# Mutating a minibinder against ribosomal protein uS11

The target is small ribosomal subunit protein uS11 from Leptospira interrogans serogroup Icterohaemorrhagiae serovar Lai.

Target sequence: MADDKKSVKKEKKVKKKEKKIVPRGKVYITASFNNTIVTITDMAGNTISWSTSGAMGFRGSKKSTPYAAQIAAGNAAEKAMDSAGLQEVDVMVSGPGIGRESAIRSLVARGLNIKMIKDVTPLPHNGCRPRKRRRV

Starting binder sequence: GPESEELRARRRALYERLLPQMEEIMAEMREEALRMAREAGGSEEEVEAFMAEMREMFEQQIAIIVANQ

Here is the predicted structure of the unmutated complex.
């Protein structure tokens, strides 16, 4: 008579066609002073999950980039692990380094195995032609 | 050569796949930002400024994703 809880949770398996398992993917972290975007993709670049600093970036001009990066990375990782069984990632970081360590630690804390970390920050200006000689 | 053209074609195809995903994410983010503004007393101007910054960041991130193929 008090057994209502034992057999109720067995049928929570996904019944949709969303059965893609992605054991290895990439995490792209892009940070500015106010916001952080974390996007997780498969190895071909298709999006699995995303998260942002959301409310903190919207409501504040306060500087909380490390905390925002931690939250965004953790949320994205949790979603990807839950939906696609993600296990291993290559991490591509762009932007200031201050939030980078916090985001990476959050990925590890959620259980992801980081195989590689690469700074992919675009060069700010490559069109400045070399006019003058160099000096030794 | 034909291999460099194949790389450009793959990158263009990936970019075209990512754009609609970004737009869907931006639409969801805008709805959440509007809801938070309503609950916390924020203005529509704050939402639009936030969304403009996020679009720039997403476009940068798409460029990075494409370049790393």
């Amino acid at each position: 008579m008090a057994d209502d809880k034992k057999s109720v949770k067995k049928e929570k398996k996904v019944k949709k066609k969303e059965k893609k398992i992605v054991p290895r993917g990439k995490v792209y972290i892009t940070a500015s002073f106010n916001n952080t975007i974390v996007t997780i993709t498969d190895m071909a670049g298709n999006t699995i999950s995303w998260s942002t600093s959301g409310a903190m970036g919207f409501r504040g001009s306060k500087k909380s980039t490390p905390y925002a990066a931690q939250i965004a990375a953790g949320n994205a990782a949790e979603k990807a692990m839950d939906s696609a069984g993600l296990q291993e990632v290559d991490v591509m970081v762009s932007g200031p380094g201050i939030g980078r360590e916090s985001a990476i630690r959050s990925l590890v804390a959620r259980g992801l195995n980081i195989k590689m970390i690469k700074d992919v920050t675009p060069l700010p200006h490559n069109g400045c032609r070399p006019r003058k000689r160099r000096r030794v | 050569g034909p291999e460099s053209e194949e790389l450009r074609a793959r990158r263009r195809a990936l970019y075209e796949r990512l754009l609609p995903q970004m737009e869907e994410i931006m639409a969801e983010m805008r709805e959440e930002a509007l809801r938070m503004a309503r609950e916390a007393g924020g203005s529509e101007e704050e939402v639009e400024a936030f969304m403009a910054e996020m679009r720039e960041m997403f476009e940068q991130q798409i460029a990075i994703i494409v370049a790393n193929q």

Every structure and binding outcome here is a computed prediction, not a measurement.

## Mutant 1

With the starting binder as our template, what's the likely effect of mutating glutamate 28 to alanine and alanine 37 to proline?

Result: Likely no real change in binding. Binder position 28, in the first helix, has no steady contact before or after. Ala37 rests against target Phe58, and proline gives that up. Elsewhere, binder Met36 leaves target Ala55 while binder Gln69 reaches target Ala44. The Ala37 contact seems dispensable, and the template stays.

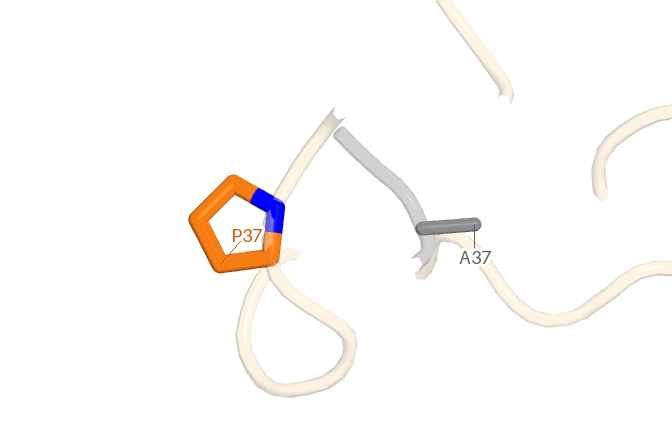
Alanine 37 to proline, with the old binder overlaid on the new pose, the old side chain gray and the new orange; target residues, blue in close-ups, are too distant to appear. Dashes in these pictures mark polar contacts in a single prediction; the text goes by what most predictions agree on, which may be fewer bonds.

## Mutant 2

Could leucine 18 to proline, together with alanine 40 to lysine, weaken the interaction with the target?

Result: Yes, it likely weakens it, so neither mutation is kept. Binder Leu18 grazes target Gly45 and Thr47; proline loses both, and nearby binder Leu14 also leaves Gly45. Lys40 only brushes target Arg59, where alanine packed. Proline lacks the backbone hydrogen a helix needs and may distort this stretch, though the two mutations are not separated.

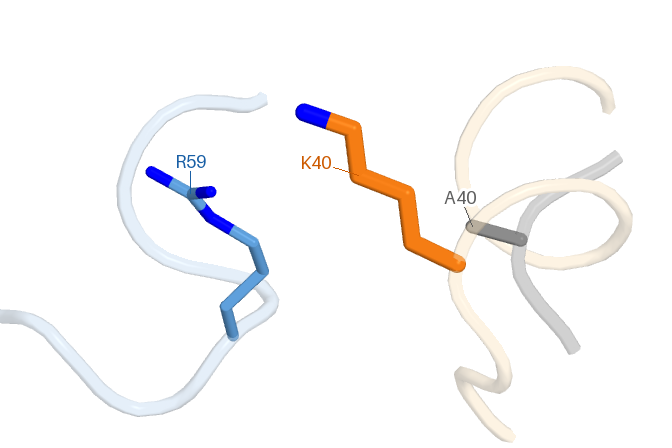
Alanine 40 to lysine, beside target Arg59.

## Mutant 3

Does changing glutamate 53 to lysine and glutamine 61 to leucine affect how the binder binds?

Result: It seems to: predicted binding weakens. In the binder's second helix, Glu53 hydrogen-bonds to target Asn35, and lysine does not. Gln61 bonds to target Thr30, Thr39 and the backbone of Tyr28 and Ile37, whereas leucine merely lies against Tyr28. New contacts with target Met56 apparently cannot repay the lost polar bonds. We keep the template.

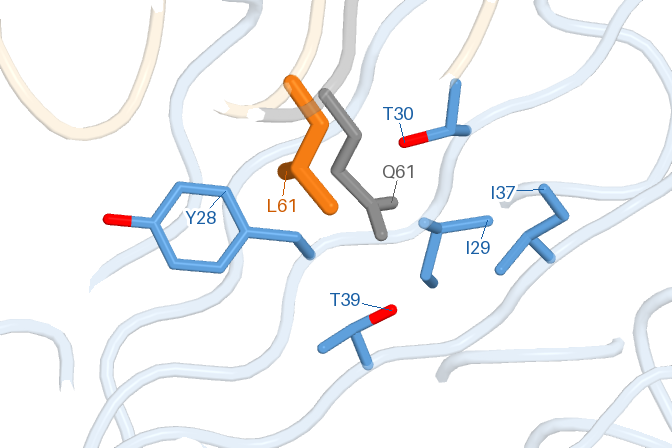
Glutamine 61 to leucine, among target Tyr28, Thr30, Ile37 and Thr39.

## Mutant 4

What should we expect from isoleucine 25 to valine and glutamate 53 to aspartate?

Result: Predicted binding hardly moves. Both side chains shrink by a carbon. Valine still reaches target Trp50, but aspartate loses the hydrogen bond to target Asn35, while binder Ala33 gains contact with target Phe58. The Asn35 bond therefore looks nonessential. Neither mutation is carried forward.

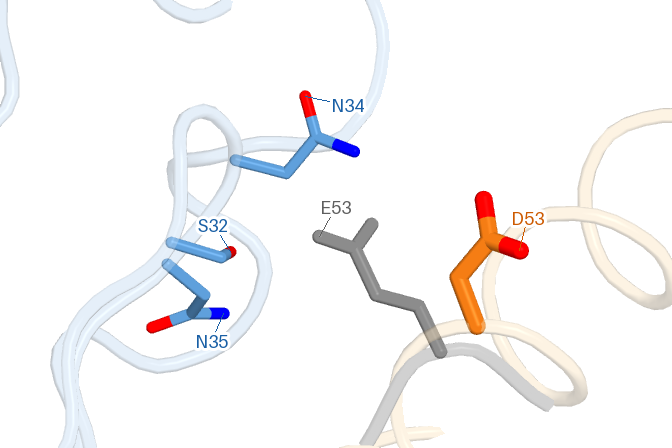
Glutamate 53 to aspartate, near target Ser32, Asn34 and Asn35.

## Mutant 5

Might alanine 40 to isoleucine and glutamine 60 to phenylalanine loosen the complex?

Result: Unlikely; binding is expected to stay similar. Binder Gln60 only skims target Thr30 and Pro122, whereas the aromatic ring settles against both and against Ser94. Ile40 trades alanine's packing on target Arg59 for a faint touch on target Phe58. Gain and loss may cancel, or both may be small. The template stands.

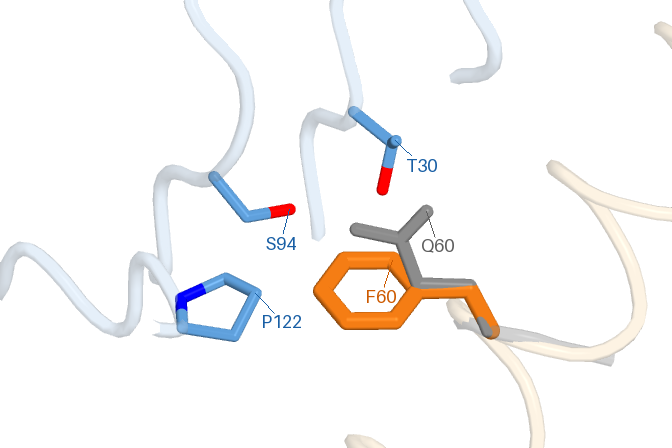
Glutamine 60 to phenylalanine, with target Thr30, Ser94 and Pro122.

## Mutant 6

Do phenylalanine 50 to histidine and glutamine 69 to glutamate make a difference to binding?

Result: They aren't predicted to. Binder Phe50 lies against target Gly54 and Phe58; the more polar histidine keeps Gly54 and exchanges Phe58 for Met56. Binder Met36 and Val47 lose packing in the same region. At the binder's tail, position 69 makes only glancing contacts either way. The template is unchanged.

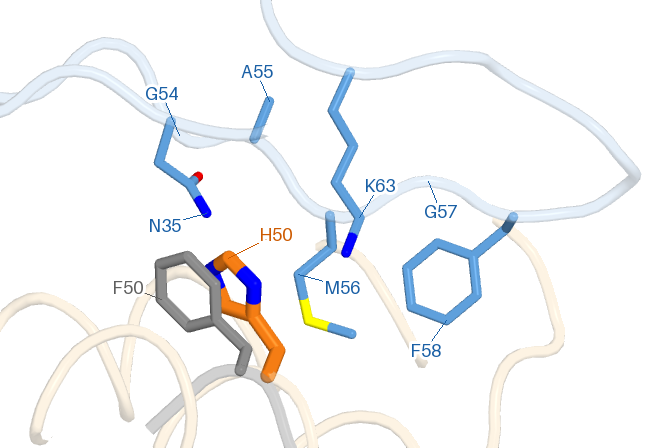
Phenylalanine 50 to histidine, near target Gly54, Met56 and Phe58.

## Mutant 7

What's the likely effect of phenylalanine 50 to isoleucine plus glutamine 60 to methionine?

Result: Likely no real change, so the template remains. Isoleucine holds on to target Phe58 but no longer covers Gly54. Methionine loses glutamine's light contacts with target Thr30 and Pro122. An aromatic ring at binder position 50 seems unnecessary for matching the template.

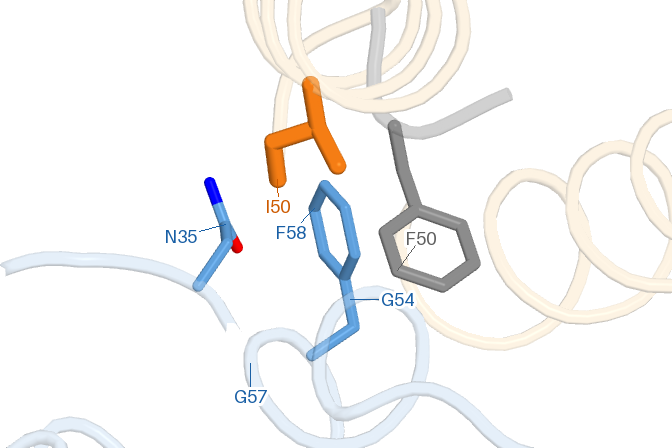
Phenylalanine 50 to isoleucine, with target Asn35, Gly54 and Phe58.

## Mutant 8

Could valine 47 to isoleucine and glutamine 60 to histidine weaken the interaction?

Result: Unlikely; the modelled interaction stays about as strong. Although larger, Ile47 makes less contact with target Phe58 than valine does. His60 turns a marginal contact with target Pro122 into real packing. These modest adjustments bring no net advantage, and we set both aside.

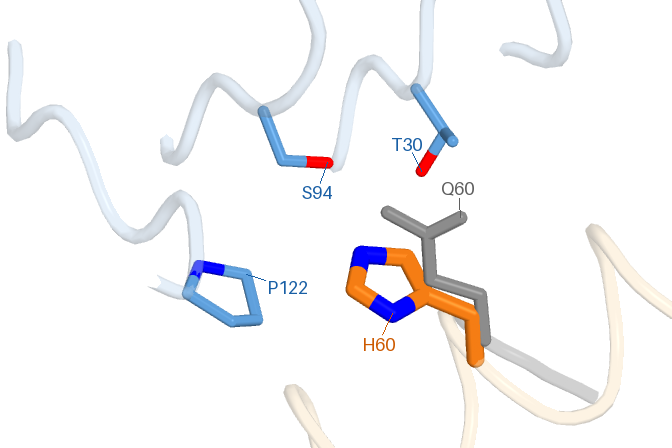
Glutamine 60 to histidine, beside target Thr30, Ser94 and Pro122.

## Mutant 9

Is binding affected when we change glutamine 61 to serine and glutamine 69 to aspartate?

Result: The prediction suggests not. Ser61 gives up all of glutamine's hydrogen bonds to the target's strands and simply sits against target Thr30. Asp69 skims the same residues as before. Binder Met29 and Ala33 gain contacts with target Gly54 and Phe58, respectively, which may compensate. The template stays, but its Gln61 network seems less important than it looks.

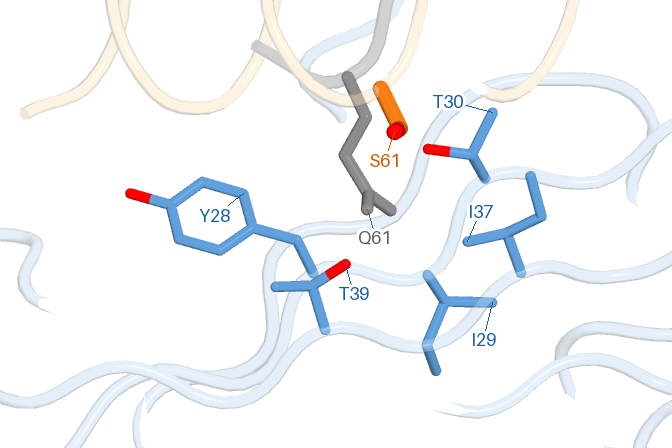
Glutamine 61 to serine, among target Tyr28, Thr30, Ile37 and Thr39.

## Mutant 10

What is likely to follow from glycine 41 to glutamine and glycine 42 to aspartate?

Result: Little change in predicted binding. Both positions lie in the loop between the binder's helices, and neither holds a steady target contact before or after. Glycine often enables tight turns, yet this loop appears to accept larger side chains. We retain the template.

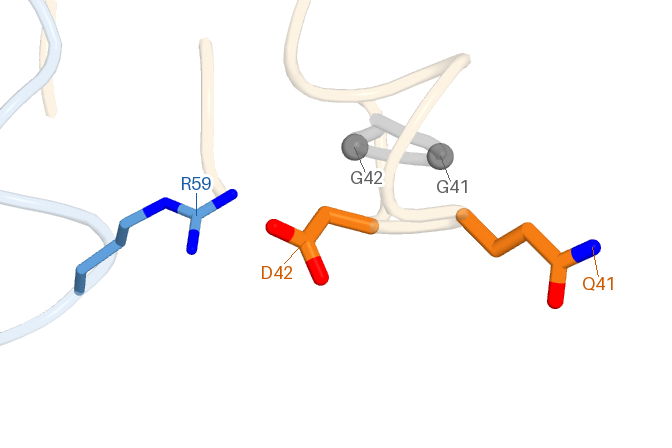
Glycine 41 to glutamine and glycine 42 to aspartate, with target Arg59.

## Mutant 11

Could alanine 40 to methionine and glutamine 61 to alanine cost the binder some affinity?

Result: Unlikely; computed affinity is similar, and the template holds. Met40 only grazes target Arg59, where alanine packed. Ala61 rests on target Thr30, and its side chain cannot form any of glutamine's hydrogen bonds. This suggests that mutant 3 suffers from something beyond those missing bonds, perhaps leucine's bulk or the accompanying Lys53.

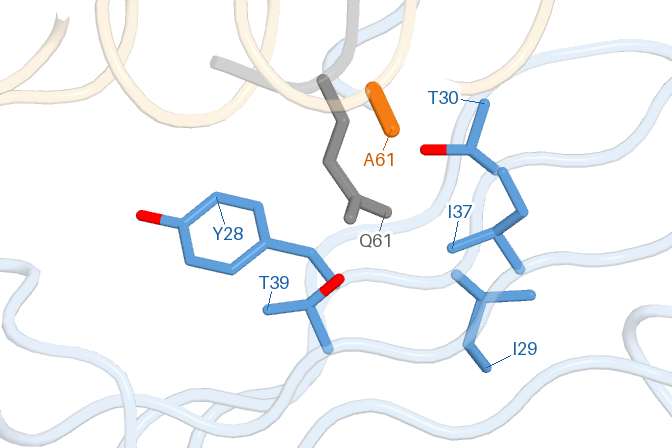
Glutamine 61 to alanine, with target Tyr28, Thr30, Ile37 and Thr39.

## Mutant 12

Do glutamate 46 to lysine and glutamine 61 to asparagine alter binding?

Result: Not appreciably, as modelled. Binder position 46 lies against target Phe58 with either charge, probably through the side chain's carbon stem. Asn61 keeps the hydrogen bonds to target Thr30 and Thr39 but misses the backbone. Binder Gln21 and Ala33 add packing on target Trp50 and Phe58, respectively. Neither mutation is adopted.

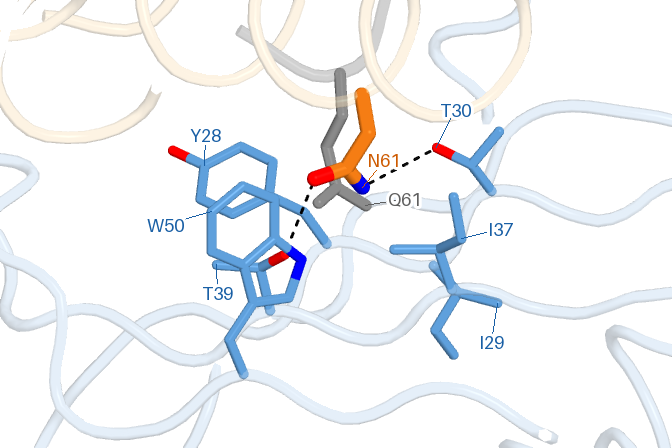
Glutamine 61 to asparagine, near target Tyr28, Thr30, Ile37 and Thr39.

## Mutant 13

What's the likely effect of isoleucine 25 to leucine with glutamine 61 to arginine?

Result: Likely a large loss in binding. In the template, Ile25 meets target Trp50 and Gln61 fits closely against the target's strands. The mutant cannot be placed reliably on the target, so no new contacts explain the loss. A long, charged arginine plausibly fails to fit where smaller residues do, although Leu25 may contribute. Both are discarded.

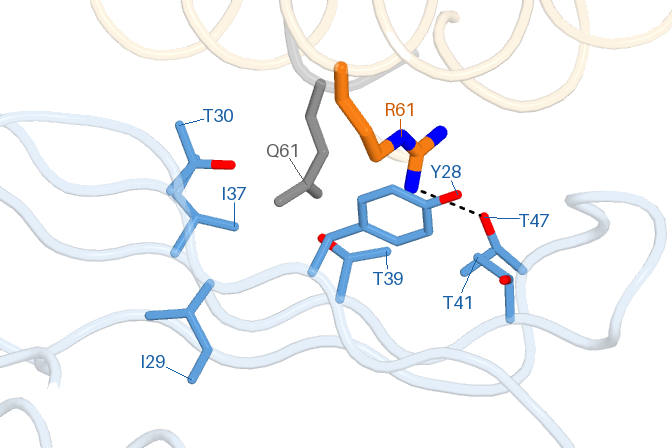
Glutamine 61 to arginine, with target Tyr28, Thr30, Ile37 and Thr39.

## Mutant 14

Could mutating the binder's alanine 40 to lysine and phenylalanine 58 to tyrosine weaken the interaction?

Result: Unlikely; it is predicted to strengthen it. Binder Tyr58 leans on target Ile37 just as phenylalanine does, and Lys40 loses alanine's contact with target Arg59, so the contacts don't explain the gain. A hydroxyl might suit the nearby target threonines, but neither mutation is tested alone. Both go forward in the new template.

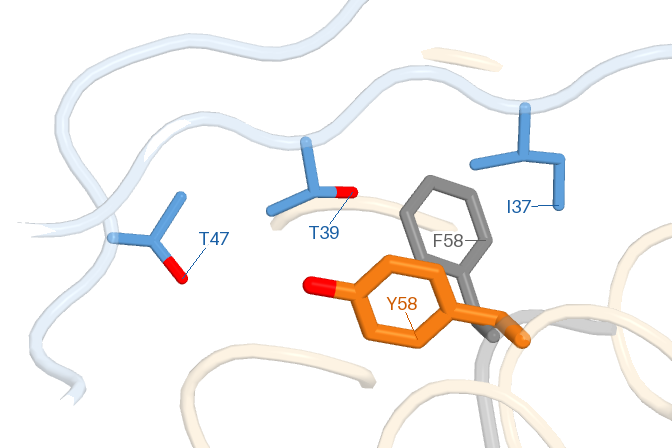
Binder phenylalanine 58 to tyrosine, beside target Ile37, Thr39 and Thr47.

## Mutant 15

On this new template, do glutamate 32 to arginine and tyrosine 58 to leucine affect binding?

Result: No clear effect is predicted. Leu58 maintains the packing against target Ile37, suggesting that a nonaromatic hydrophobic residue can serve here. Position 32 shifts its faint contact from target Trp50 to Thr52, and binder Met29 moves its packing the same way. Binder Gln69 loses a hydrogen bond to target Tyr28. The template keeps Glu32 and Tyr58.

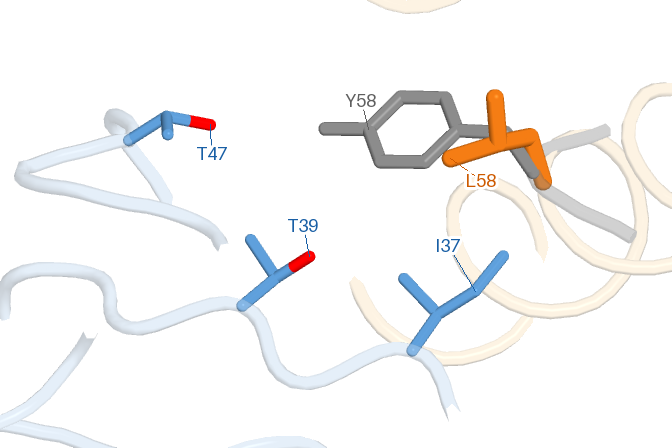
Binder tyrosine 58 to leucine, with target Ile37, Thr39 and Thr47.

## Mutant 16

What would you expect from alanine 37 to glycine and glutamate 53 to proline?

Result: Likely no real change, although both new residues tend to destabilize helices. Gly37 brushes target Phe58, as alanine does in this template. Pro53 loses the hydrogen bond to target Asn35, while binder Tyr58 gains one to target Thr39. As with aspartate at position 53, losing the Asn35 bond seems affordable. The template stays.

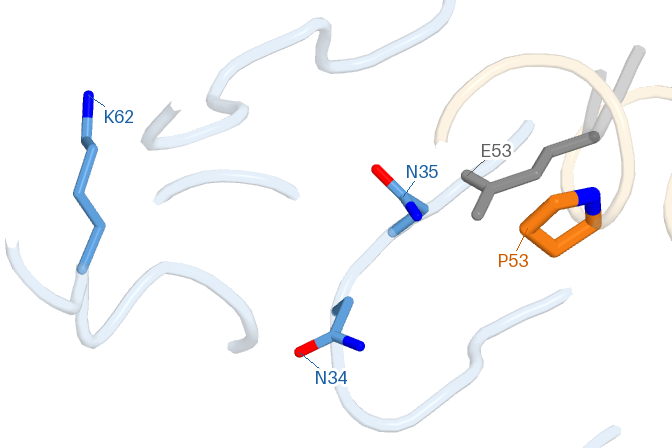
Glutamate 53 to proline, near target Asn34, Asn35 and Lys62.

## Mutant 17

Might arginine 12 to leucine and tyrosine 15 to tryptophan weaken the binder's hold?

Result: Unlikely; predicted binding stays similar. Neither original residue, early in the first helix, steadily touches the target, and nor does Leu12. The larger Trp15 reaches Arg129 and Pro130 in the target's tail, while binder Met57 loses contact with target Ile37. Extra contact at the periphery need not bring a net gain, and neither mutation is kept.

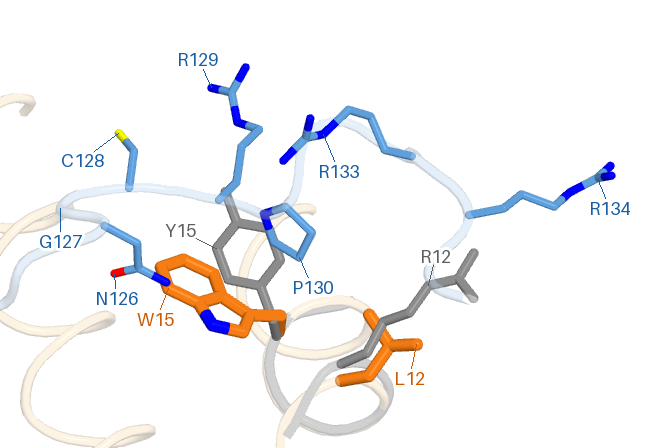
Arginine 12 to leucine and tyrosine 15 to tryptophan, with target residues including Arg129 and Pro130.

## Mutant 18

Does changing phenylalanine 50 to methionine and methionine 57 to aspartate affect binding?

Result: It seems to: predicted binding weakens sharply. Binder Phe50 covers target Gly54, Ala55 and Phe58, and methionine holds none of them. Met57 nestles among target Thr30, Ala31, Ser32, Asn35 and Ile37, and aspartate retains only Ile37. Binder Met54 also loses its packing on target Asn35 and Ile37, while binder Glu53 exchanges its Asn35 bond for a salt bridge with target Lys63.

Since position 50 tolerates histidine and isoleucine in earlier mutants, burying a short, charged side chain at 57 is the likelier cause, though it is not isolated. We keep the template.

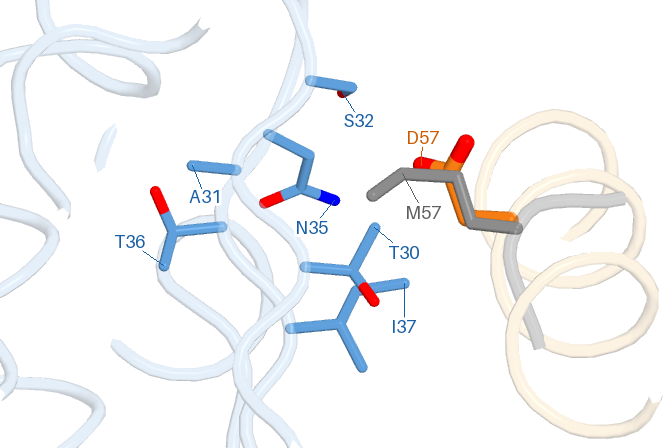
Methionine 57 to aspartate, among target Thr30, Ala31, Ser32, Asn35 and Ile37.

## Mutant 19

What's the likely effect of phenylalanine 50 to tyrosine and glutamine 61 to threonine?

Result: Likely a gain in binding. Tyr50 keeps the ring against target Gly54 and Phe58, trades Ala55 for Asn35, and adds a hydrogen bond to target Thr52. Thr61 drops much of glutamine's network but still packs against target Tyr28 and bonds to Thr30. Binder Lys40 now bonds to the backbone of target Ala55.

Both new side chains combine packing with a hydroxyl, which plausibly suits this partly polar surface, though neither can take sole credit. This mutant becomes the template.

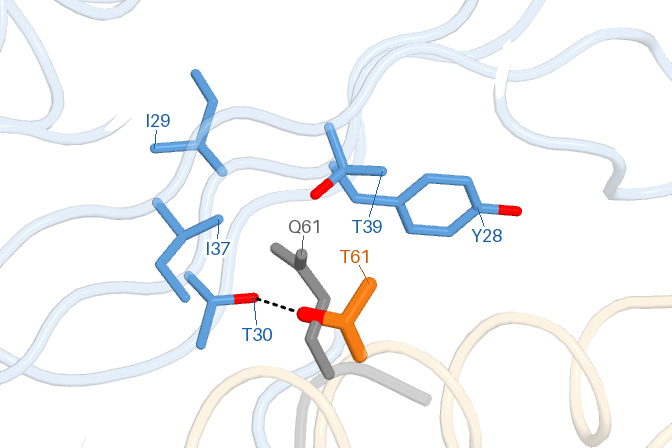
Glutamine 61 to threonine, with target Tyr28, Thr30, Ile37 and Thr39.

## What does this target want from a binder?

The best design is mutant 19, predicted to bind far better than the start. It carries alanine 40 to lysine, phenylalanine 50 to tyrosine, phenylalanine 58 to tyrosine and glutamine 61 to threonine.

Final binder sequence: GPESEELRARRRALYERLLPQMEEIMAEMREEALRMAREKGGSEEEVEAYMAEMREMYEQTIAIIVANQ

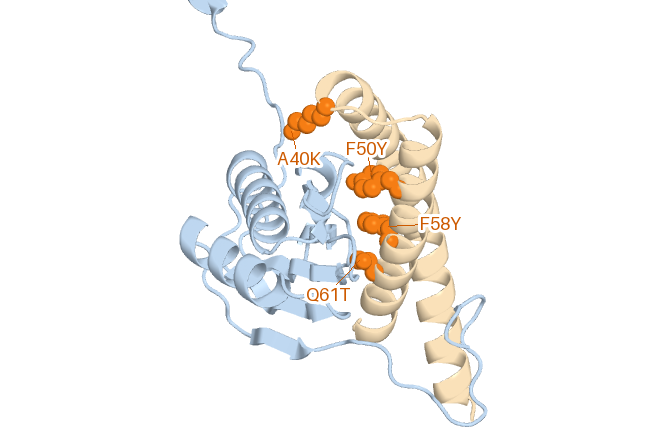
The final complex, with the target pale blue, the binder pale orange and the side chains that differ from the start as orange spheres.

The predictions favor a hydrophobic core along the binder's second helix: Met54 and Met57 over target Asn35 and Ile37, and Ile64 and Ile65 against target Tyr28. From the first helix, Ile25 and Met29 cover target Trp50, while polar Arg17 and Gln21 hydrogen-bond to the target loop around Asn46. Small nonpolar residues at binder positions 33, 37 and 47 surround target Phe58.

Near the target's threonines, the predictions favor uncharged side chains that both pack and hydrogen-bond. In the final design, binder Tyr50, Tyr58 and Thr61 bond to target Thr52, Thr47 and Thr30, respectively, although leucine also serves at 58, and alanine, serine or asparagine at 61. Binder positions 41, 42, 60 and 69 appear permissive.

Because mutations come in pairs, what to avoid is an inference: the predictions disfavor aspartate in place of Met57, arginine or leucine at position 61, and proline at position 18.